Our target was a DNA methyltransferase, with this sequence: MRLFPDLWPFGDLPPHSFDFIMADPPWKMQEWSDNGDKSKSTQSKYRLMPLEDIKALPVLDLAAPNCLLWLWATNPMLPQALDVLHAWGFEFATAGSWMKTTRNGKQAFGTGYIFRTSNEPILIGKRGEPKTTRSVRSSFPGLAREHSRKPEEGYREAERLMPRARRLELFSRTNRAGWTTWGDEAGKFGEAA

We started from this minibinder: MLMYAYDKNGRKYYLAMKGMNADDPETKEILKNFEKSLIYRGASKKDAKKIAKEFEELIKELQ

Here is the predicted structure of the unmutated complex.
């Protein structure tokens, strides 16, 4: 037996125990510094991680033998998100989409150089043979909120997809009953139960 | 403190040993799942059992 110093980044999270893992990594795009002016940087509101640091997280060591990964992405970062899914050790299975809506229920009309953004993709990875209800559509509408928060509908769809799963949210910004959470901003937008 | 196991791509796998008790049902489940994870990542069944057993013994020493 060889003993080595350990870096387990997940604190008290139990290893090999989660049947469902949702993650919204703080993607750091390769950005130009248009003039070095920090007052215009969108990153000032959020913590960003280099892609290599995201890929290095031992996420598969959190997974039970049959585990579904729900990885939030953005369309421009879709190639990098797929690399992260594979680096974490999951097999790509399928994709979904969040149709972003306004307060009036209309489709969002966001930013972009080709389209005006109205959705965010979801990459689905698997380990083993996770079972779902097979009752959840791959796309759903949900209210776009401040600070790039993920929609309430996403949590409800995930709960309908795997209602008896032991669920983990990585890079969590909320607390929610039935979910274990990890992240720098865990509970930022939620209240303790 | 950790033991290493390797996948086919040289990725190291380890188990954090904080606060575990070998008699706990959750610890037993974690060790069973750890063994399966080693096999999934390319360890032989024999090596996976050996590594998981060594971790169990380490947990007993630390509790």
């Amino acid at each position: 037996m060889r003993l080595f110093p350990d870096l387990w980044p997940f604190g008290d999270l139990p290893p090999h125990s989660f049947d469902f893992i949702m993650a919204d990594p703080p993607w750091k795009m390769q950005e130009w510094s248009d003039n070095g002016d920090k007052s215009k940087s969108t990153q000032s509101k959020y913590r960003l991680m280099p892609l290599e640091d995201i890929k290095a997280l031992p996420v598969l060591d959190l997974a039970a033998p049959n585990c579904l990964l729900w990885l939030w992405a953005t369309n421009p970062m879709l190639p990098q998100a797929l690399d992260v899914l594979h680096a974490w050790g999951f097999e790509f299975a399928t994709a979904g989409s969040w149709m972003k809506t306004t307060r009036n229920g209309k489709q969002a009309f966001g930013t972009g150089y080709i389209f005006r953004t109205s959705n965010e993709p979801i990459l689905i990875g698997k380990r083993g043979e996770p079972k779902t209800t097979r009752s959840v559509r791959s796309s759903f509408p949900g209210l776009a909120r401040e600070h790039s928060r993920k929609p309430e509908e996403g949590y409800r769809e995930a709960e309908r997809l795997m209602p008896r799963a032991r669920r983990l949210e990585l890079f969590s910004r909320t607390n929610r009953a039935g979910w274990t959470t990890w992240g720098d901003e865990a509970g930022k937008f939620g209240e303790a139960a | 403190m950790l033991m290493y196991a390797y996948d086919k791509n040289g990725r190291k796998y380890y188990l954090a040993m904080k606060g575990m008790n070998a008699d706990d049902p959750e610890t037993k489940e974690i060790l069973k799942n750890f063994e399966k994870s080693l096999i999934y990542r390319g360890a032989s069944k024999k090596d996976a059992k050996k590594i998981a057993k060594e971790f169990e013994e380490l947990i007993k020493e630390l509790q």

All structures and binding effects here were inferred by computation rather than observed.

## Variant 1: position 34

Consider p.Phe34Arg, in the binder's first helix. Relative to the starting design, our first running best, predicted affinity was greatly lowered. Phe34 had rested against the target's His16, whereas the arginine variant could not be placed reliably on the target. A flexible, charged side chain was probably a poor substitute for that aromatic ring.

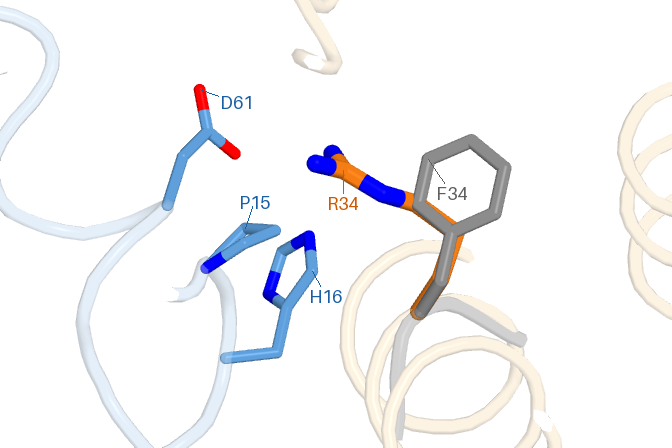
Here p.Phe34Arg is overlaid on the earlier pose, with the old side chain gray, the new one orange, and target Pro15, His16 and Asp61 blue. These views use one predicted model apiece and draw its polar contacts as dashes; the discussion ignores those that don't recur across predictions.

## Variant 2: position 36

Introduced into the same helix, p.Lys36Tyr was a major setback for predicted binding. Lys36 had lain against the target's Pro65, and with tyrosine no dependable pose emerged. Perhaps lysine's slender chain fitted beside the proline in a way that a broad ring could not.

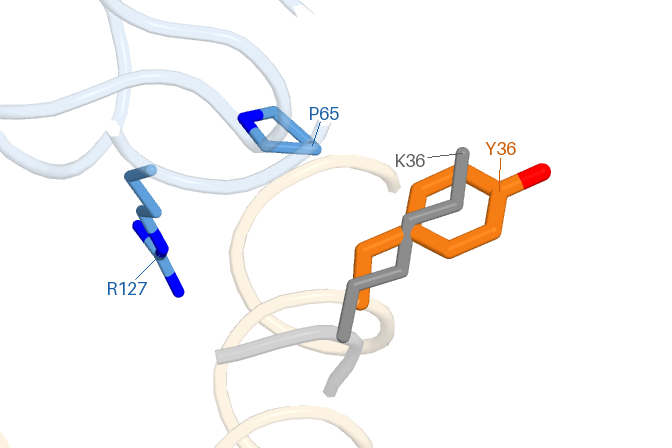
The p.Lys36Tyr substitution is shown with target Pro65 and Arg127.

## Variant 3: positions 11 and 34

The prediction for p.Arg11Pro/p.Phe34Met placed it below the running best. Arg11, in the binder's second strand, had no stable target contact, while Phe34 had met the target's His16. The new pose was uncertain. Proline may have distorted the strand, or methionine may have replaced the ring poorly, but this pair could not tell us which.

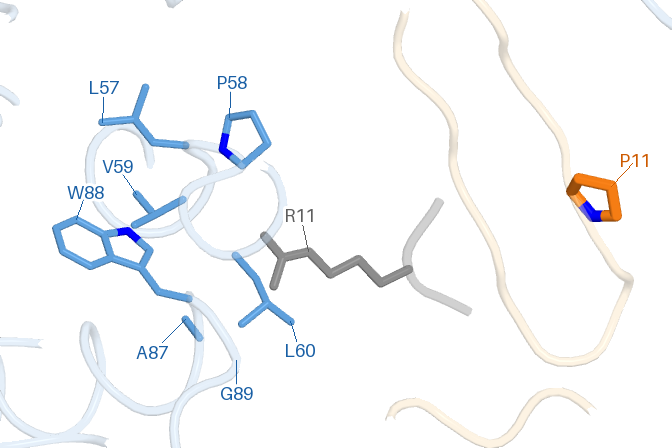
Here p.Arg11Pro is overlaid on the earlier pose, with target residues including Pro58, Leu60 and Trp88.

## Variant 4: positions 6 and 13

With p.Tyr6Leu/p.Tyr13Val applied to the two strands, modelled binding was greatly enhanced, and this became the running best. Tyr6 had grazed the target's Arg2, whereas Leu6 made no lasting contact. Val13 kept a faint touch on target Asp61 and added one on His16, while binder Leu15 left target Pro15. These contacts hardly explained the gain, and neither substitution could be credited alone.

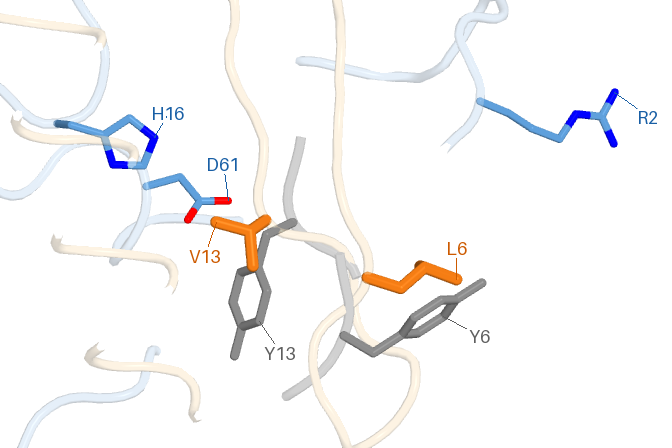
The p.Tyr6Leu/p.Tyr13Val pair appears with target Arg2, His16 and Asp61.

## Variant 5: position 36

The p.Lys36Arg variant was expected to bind more weakly than the running best. Arginine preserved both the positive charge and the contact with target Pro65, but binder Tyr14 lost its packing against target Asp6. Together with the tyrosine result, this suggested that the site preferred lysine's narrow shape.

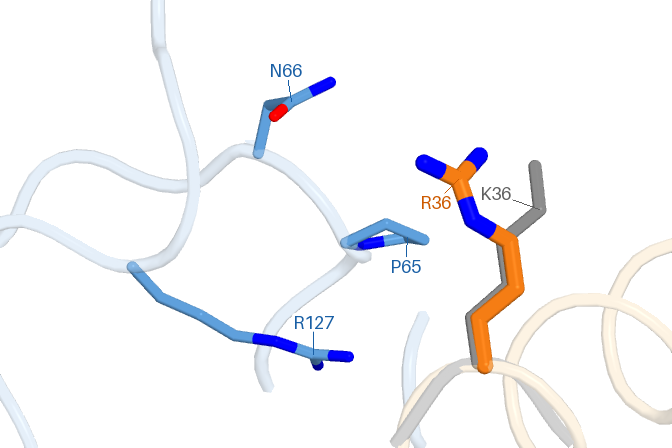
We see p.Lys36Arg with target Pro65, Asn66 and Arg127.

## Variant 6: position 2

Next came p.Leu2Thr, in the first strand, which strengthened predicted binding and was carried forward. Leu2 had leaned on the target's Asp6 and Trp8. Thr2 kept the Trp8 contact and formed a hydrogen bond between its backbone and that of target Phe4, while binder Met20 gained contact with target Pro15. Threonine favors extended strands, so it may have helped the two backbones pair.

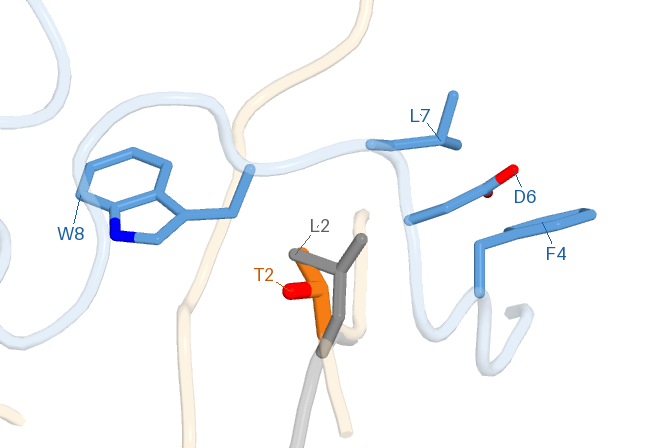
The p.Leu2Thr substitution is drawn with target Phe4, Asp6, Leu7 and Trp8.

## Variant 7: position 34

Now consider p.Phe34Met on its own. Computed affinity fell far below that of the running best. Methionine still reached target His16, and binder Thr2, Tyr4 and Lys18 gained contacts, but Met20 and Ile30 both lost theirs with target Pro15. The rigid phenylalanine ring may have supported this whole patch.

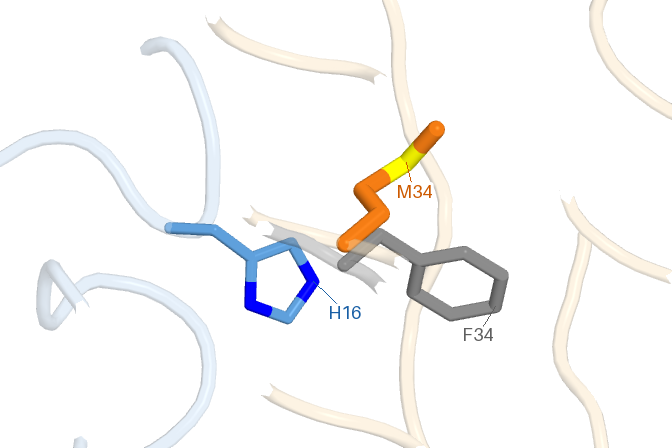
Here p.Phe34Met appears beside target His16.

## Variant 8: positions 30 and 37

Introduced into the first helix, p.Ile30Phe/p.Ser37Val was a severe setback for modelled binding. Ile30 had sat against the target's Pro15, and Ser37 had hydrogen-bonded to its His16 and Arg127. The variant had no trustworthy pose. Both substitutions added bulk, so either might have crowded the interface.

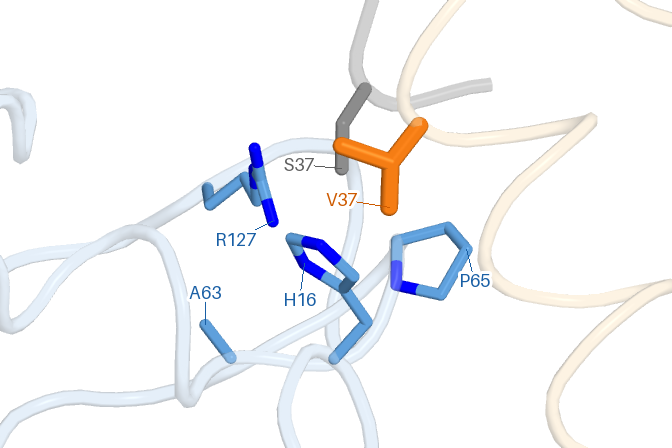
From this pair, p.Ser37Val is shown with target His16, Ala63, Pro65 and Arg127.

## Variant 9: position 55

The calculation placed p.Phe55Tyr, in the second helix, far below the running best. Phenylalanine had contacted the target's Met1, whereas tyrosine met Leu3. Binder Thr2, Tyr4 and Ile51 all gained packing, so the contacts offered no clear explanation. Possibly the added hydroxyl was hard to accommodate in these nonpolar surroundings.

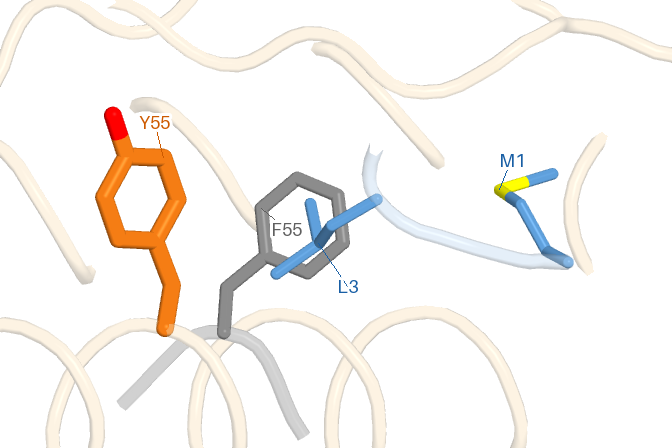
We see p.Phe55Tyr with target Met1 and Leu3.

## Variant 10: positions 2 and 37

With p.Thr2Phe/p.Ser37Asp applied, predicted binding was sharply reduced. Phe2 stayed against target Trp8, but the backbone hydrogen bond moved from target Phe4 to Asp6. Asp37 traded serine's hydrogen bonds for packing against target His16 and Arg127 and a salt bridge to the latter, while bringing its negative charge close to target Asp61. Binder Ala16 and Met20 also lost contacts. Repulsion may have outweighed the salt bridge, although the two substitutions were not separated.

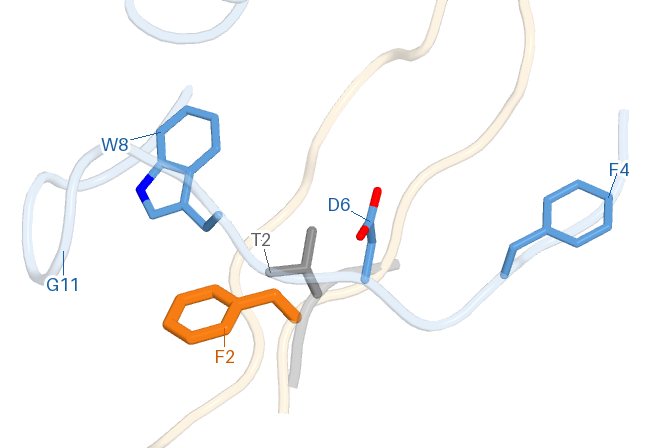
From this pair, p.Thr2Phe is drawn with target Phe4, Asp6, Trp8 and Gly11.

## Variant 11: position 55

The p.Phe55Ala variant was expected to bind more tightly, and it became the running best. Alanine gave up the ring's contact with target Met1 and only brushed Leu3, while binder Tyr4 and Ile51 settled against target Pro5 and Leu3, respectively. Recall that tyrosine had brought those same gains, so they could not be the whole explanation. A small side chain may simply have left more room for the start of the target chain.

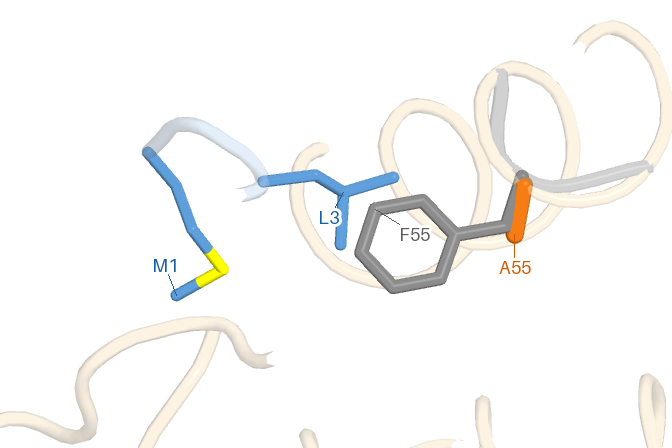
Here p.Phe55Ala appears with target Met1 and Leu3.

## Variant 12: positions 4 and 37

Then came p.Tyr4Val/p.Ser37Ala, which left predicted binding about as it was and was not retained. Val4 kept the backbone hydrogen bond to target Phe4 and the packing against Phe4 and Asp6, but lost Pro5. Ala37 only skimmed target His16 and Arg127, without serine's hydrogen bonds. Elsewhere, contacts came and went. Either those hydrogen bonds were dispensable with a small residue here, or the other substitution compensated.

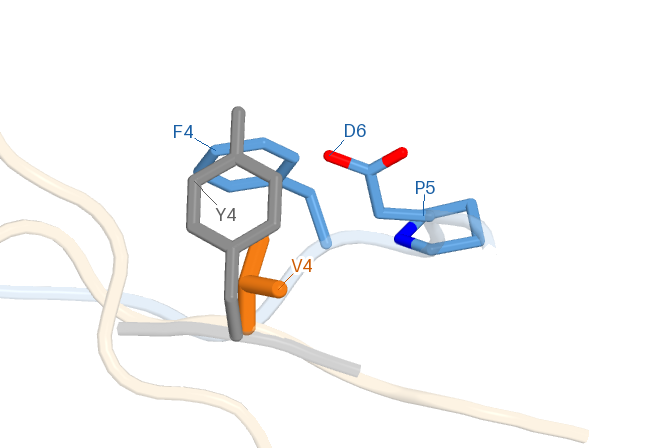
From this pair, p.Tyr4Val is shown with target Phe4, Pro5 and Asp6.

## Variant 13: position 33

Consider p.Asn33Gln, in the first helix. Relative to the running best, modelled affinity was greatly lowered. Asn33 had hydrogen-bonded to the backbone of target His16 and nestled against His16 and Pro65. Gln33 instead met target Leu60 in a shifted pose, and binder Tyr14 lost its hold on target Trp8, His16 and Asp61. One extra methylene apparently put the amide out of position.

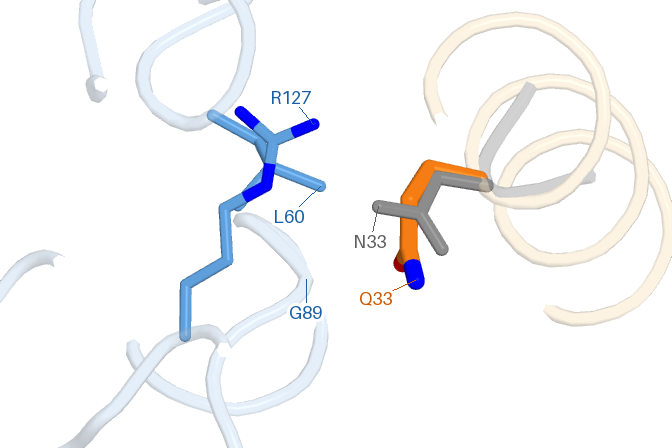
The old binder is overlaid on the new pose to show p.Asn33Gln with target Leu60, Gly89 and Arg127.

## Variant 14: position 34

Introduced into the running best, p.Phe34Val was a large setback for computed binding. Valine still touched target His16, and binder Met17 gained target Trp8. However, binder Ala16 came away from Trp8 and Pro15, and Lys18 lost its salt bridge to target Asp12. As with methionine, being hydrophobic seemed insufficient without the ring's shape.

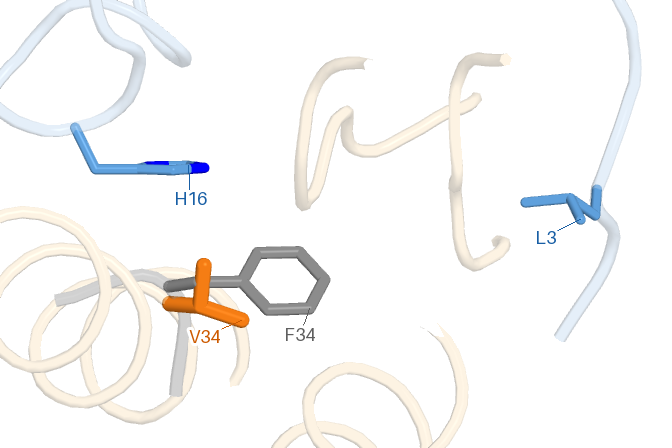
We see p.Phe34Val with target Leu3 and His16.

## Variant 15: position 37

The prediction for p.Ser37Tyr placed it below the running best. In place of serine's hydrogen bonds to target His16 and Arg127, tyrosine lay against both residues, reached Leu60 and Asp61, and hydrogen-bonded to Asp61. Meanwhile, binder Lys36 lost target Pro65, and binder Tyr40 lost Leu60 and Arg127. The large ring seemed to make its contacts at its neighbors' expense.

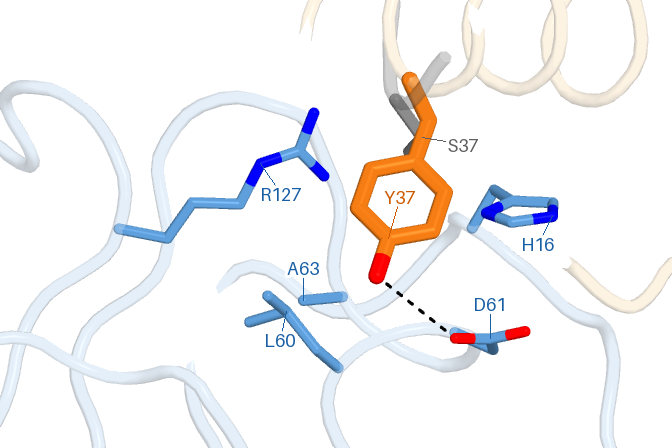
The p.Ser37Tyr substitution appears with target His16, Leu60, Asp61, Ala63 and Arg127.

## What the predictions favored

The overall best was variant 11, which carried p.Leu2Thr/p.Tyr6Leu/p.Tyr13Val/p.Phe55Ala and was predicted to bind far better than the start, with a confidently modelled interface.

Its sequence was: MTMYALDKNGRKVYLAMKGMNADDPETKEILKNFEKSLIYRGASKKDAKKIAKEAEELIKELQ

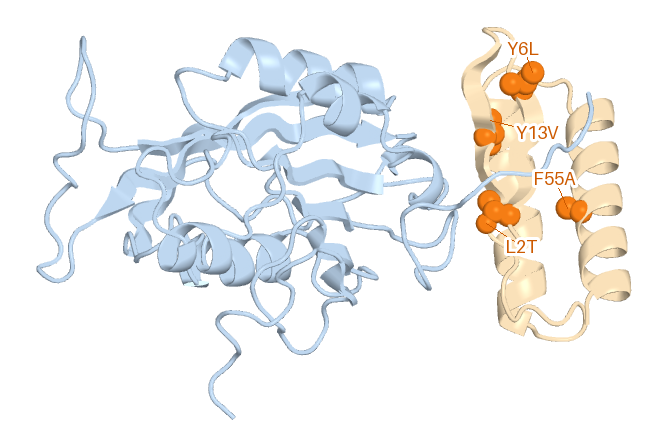
The whole final complex shows the target in pale blue and the binder in pale orange, with side chains that differ from the start as orange spheres.

So what did this target want? Along the binder's strands, the predictions favored backbone pairing of Thr2 and Tyr4 with the target's Asp6 and Phe4, respectively, in the final model. Binder Tyr14 and Ala16 covered target Trp8, and leucine and valine were preferred, as a pair, to tyrosines at positions 6 and 13. Binder Lys12, Lys18, Glu26 and Arg41 supplied opposite charges for target Asp6, Asp12, Arg166 and Asp61, although these were never varied.

On the first helix, facing the target's His16, Pro65 and Arg127, the predictions favored a close fit: a short amide at 33, a phenyl ring at 34, lysine at 36 and a small residue such as serine at 37. On the second helix, they favored alanine over an aromatic ring at 55. They argued against lengthening Asn33, replacing Phe34 or adding bulk at 36 or 37, even when the larger side chain made more contacts of its own.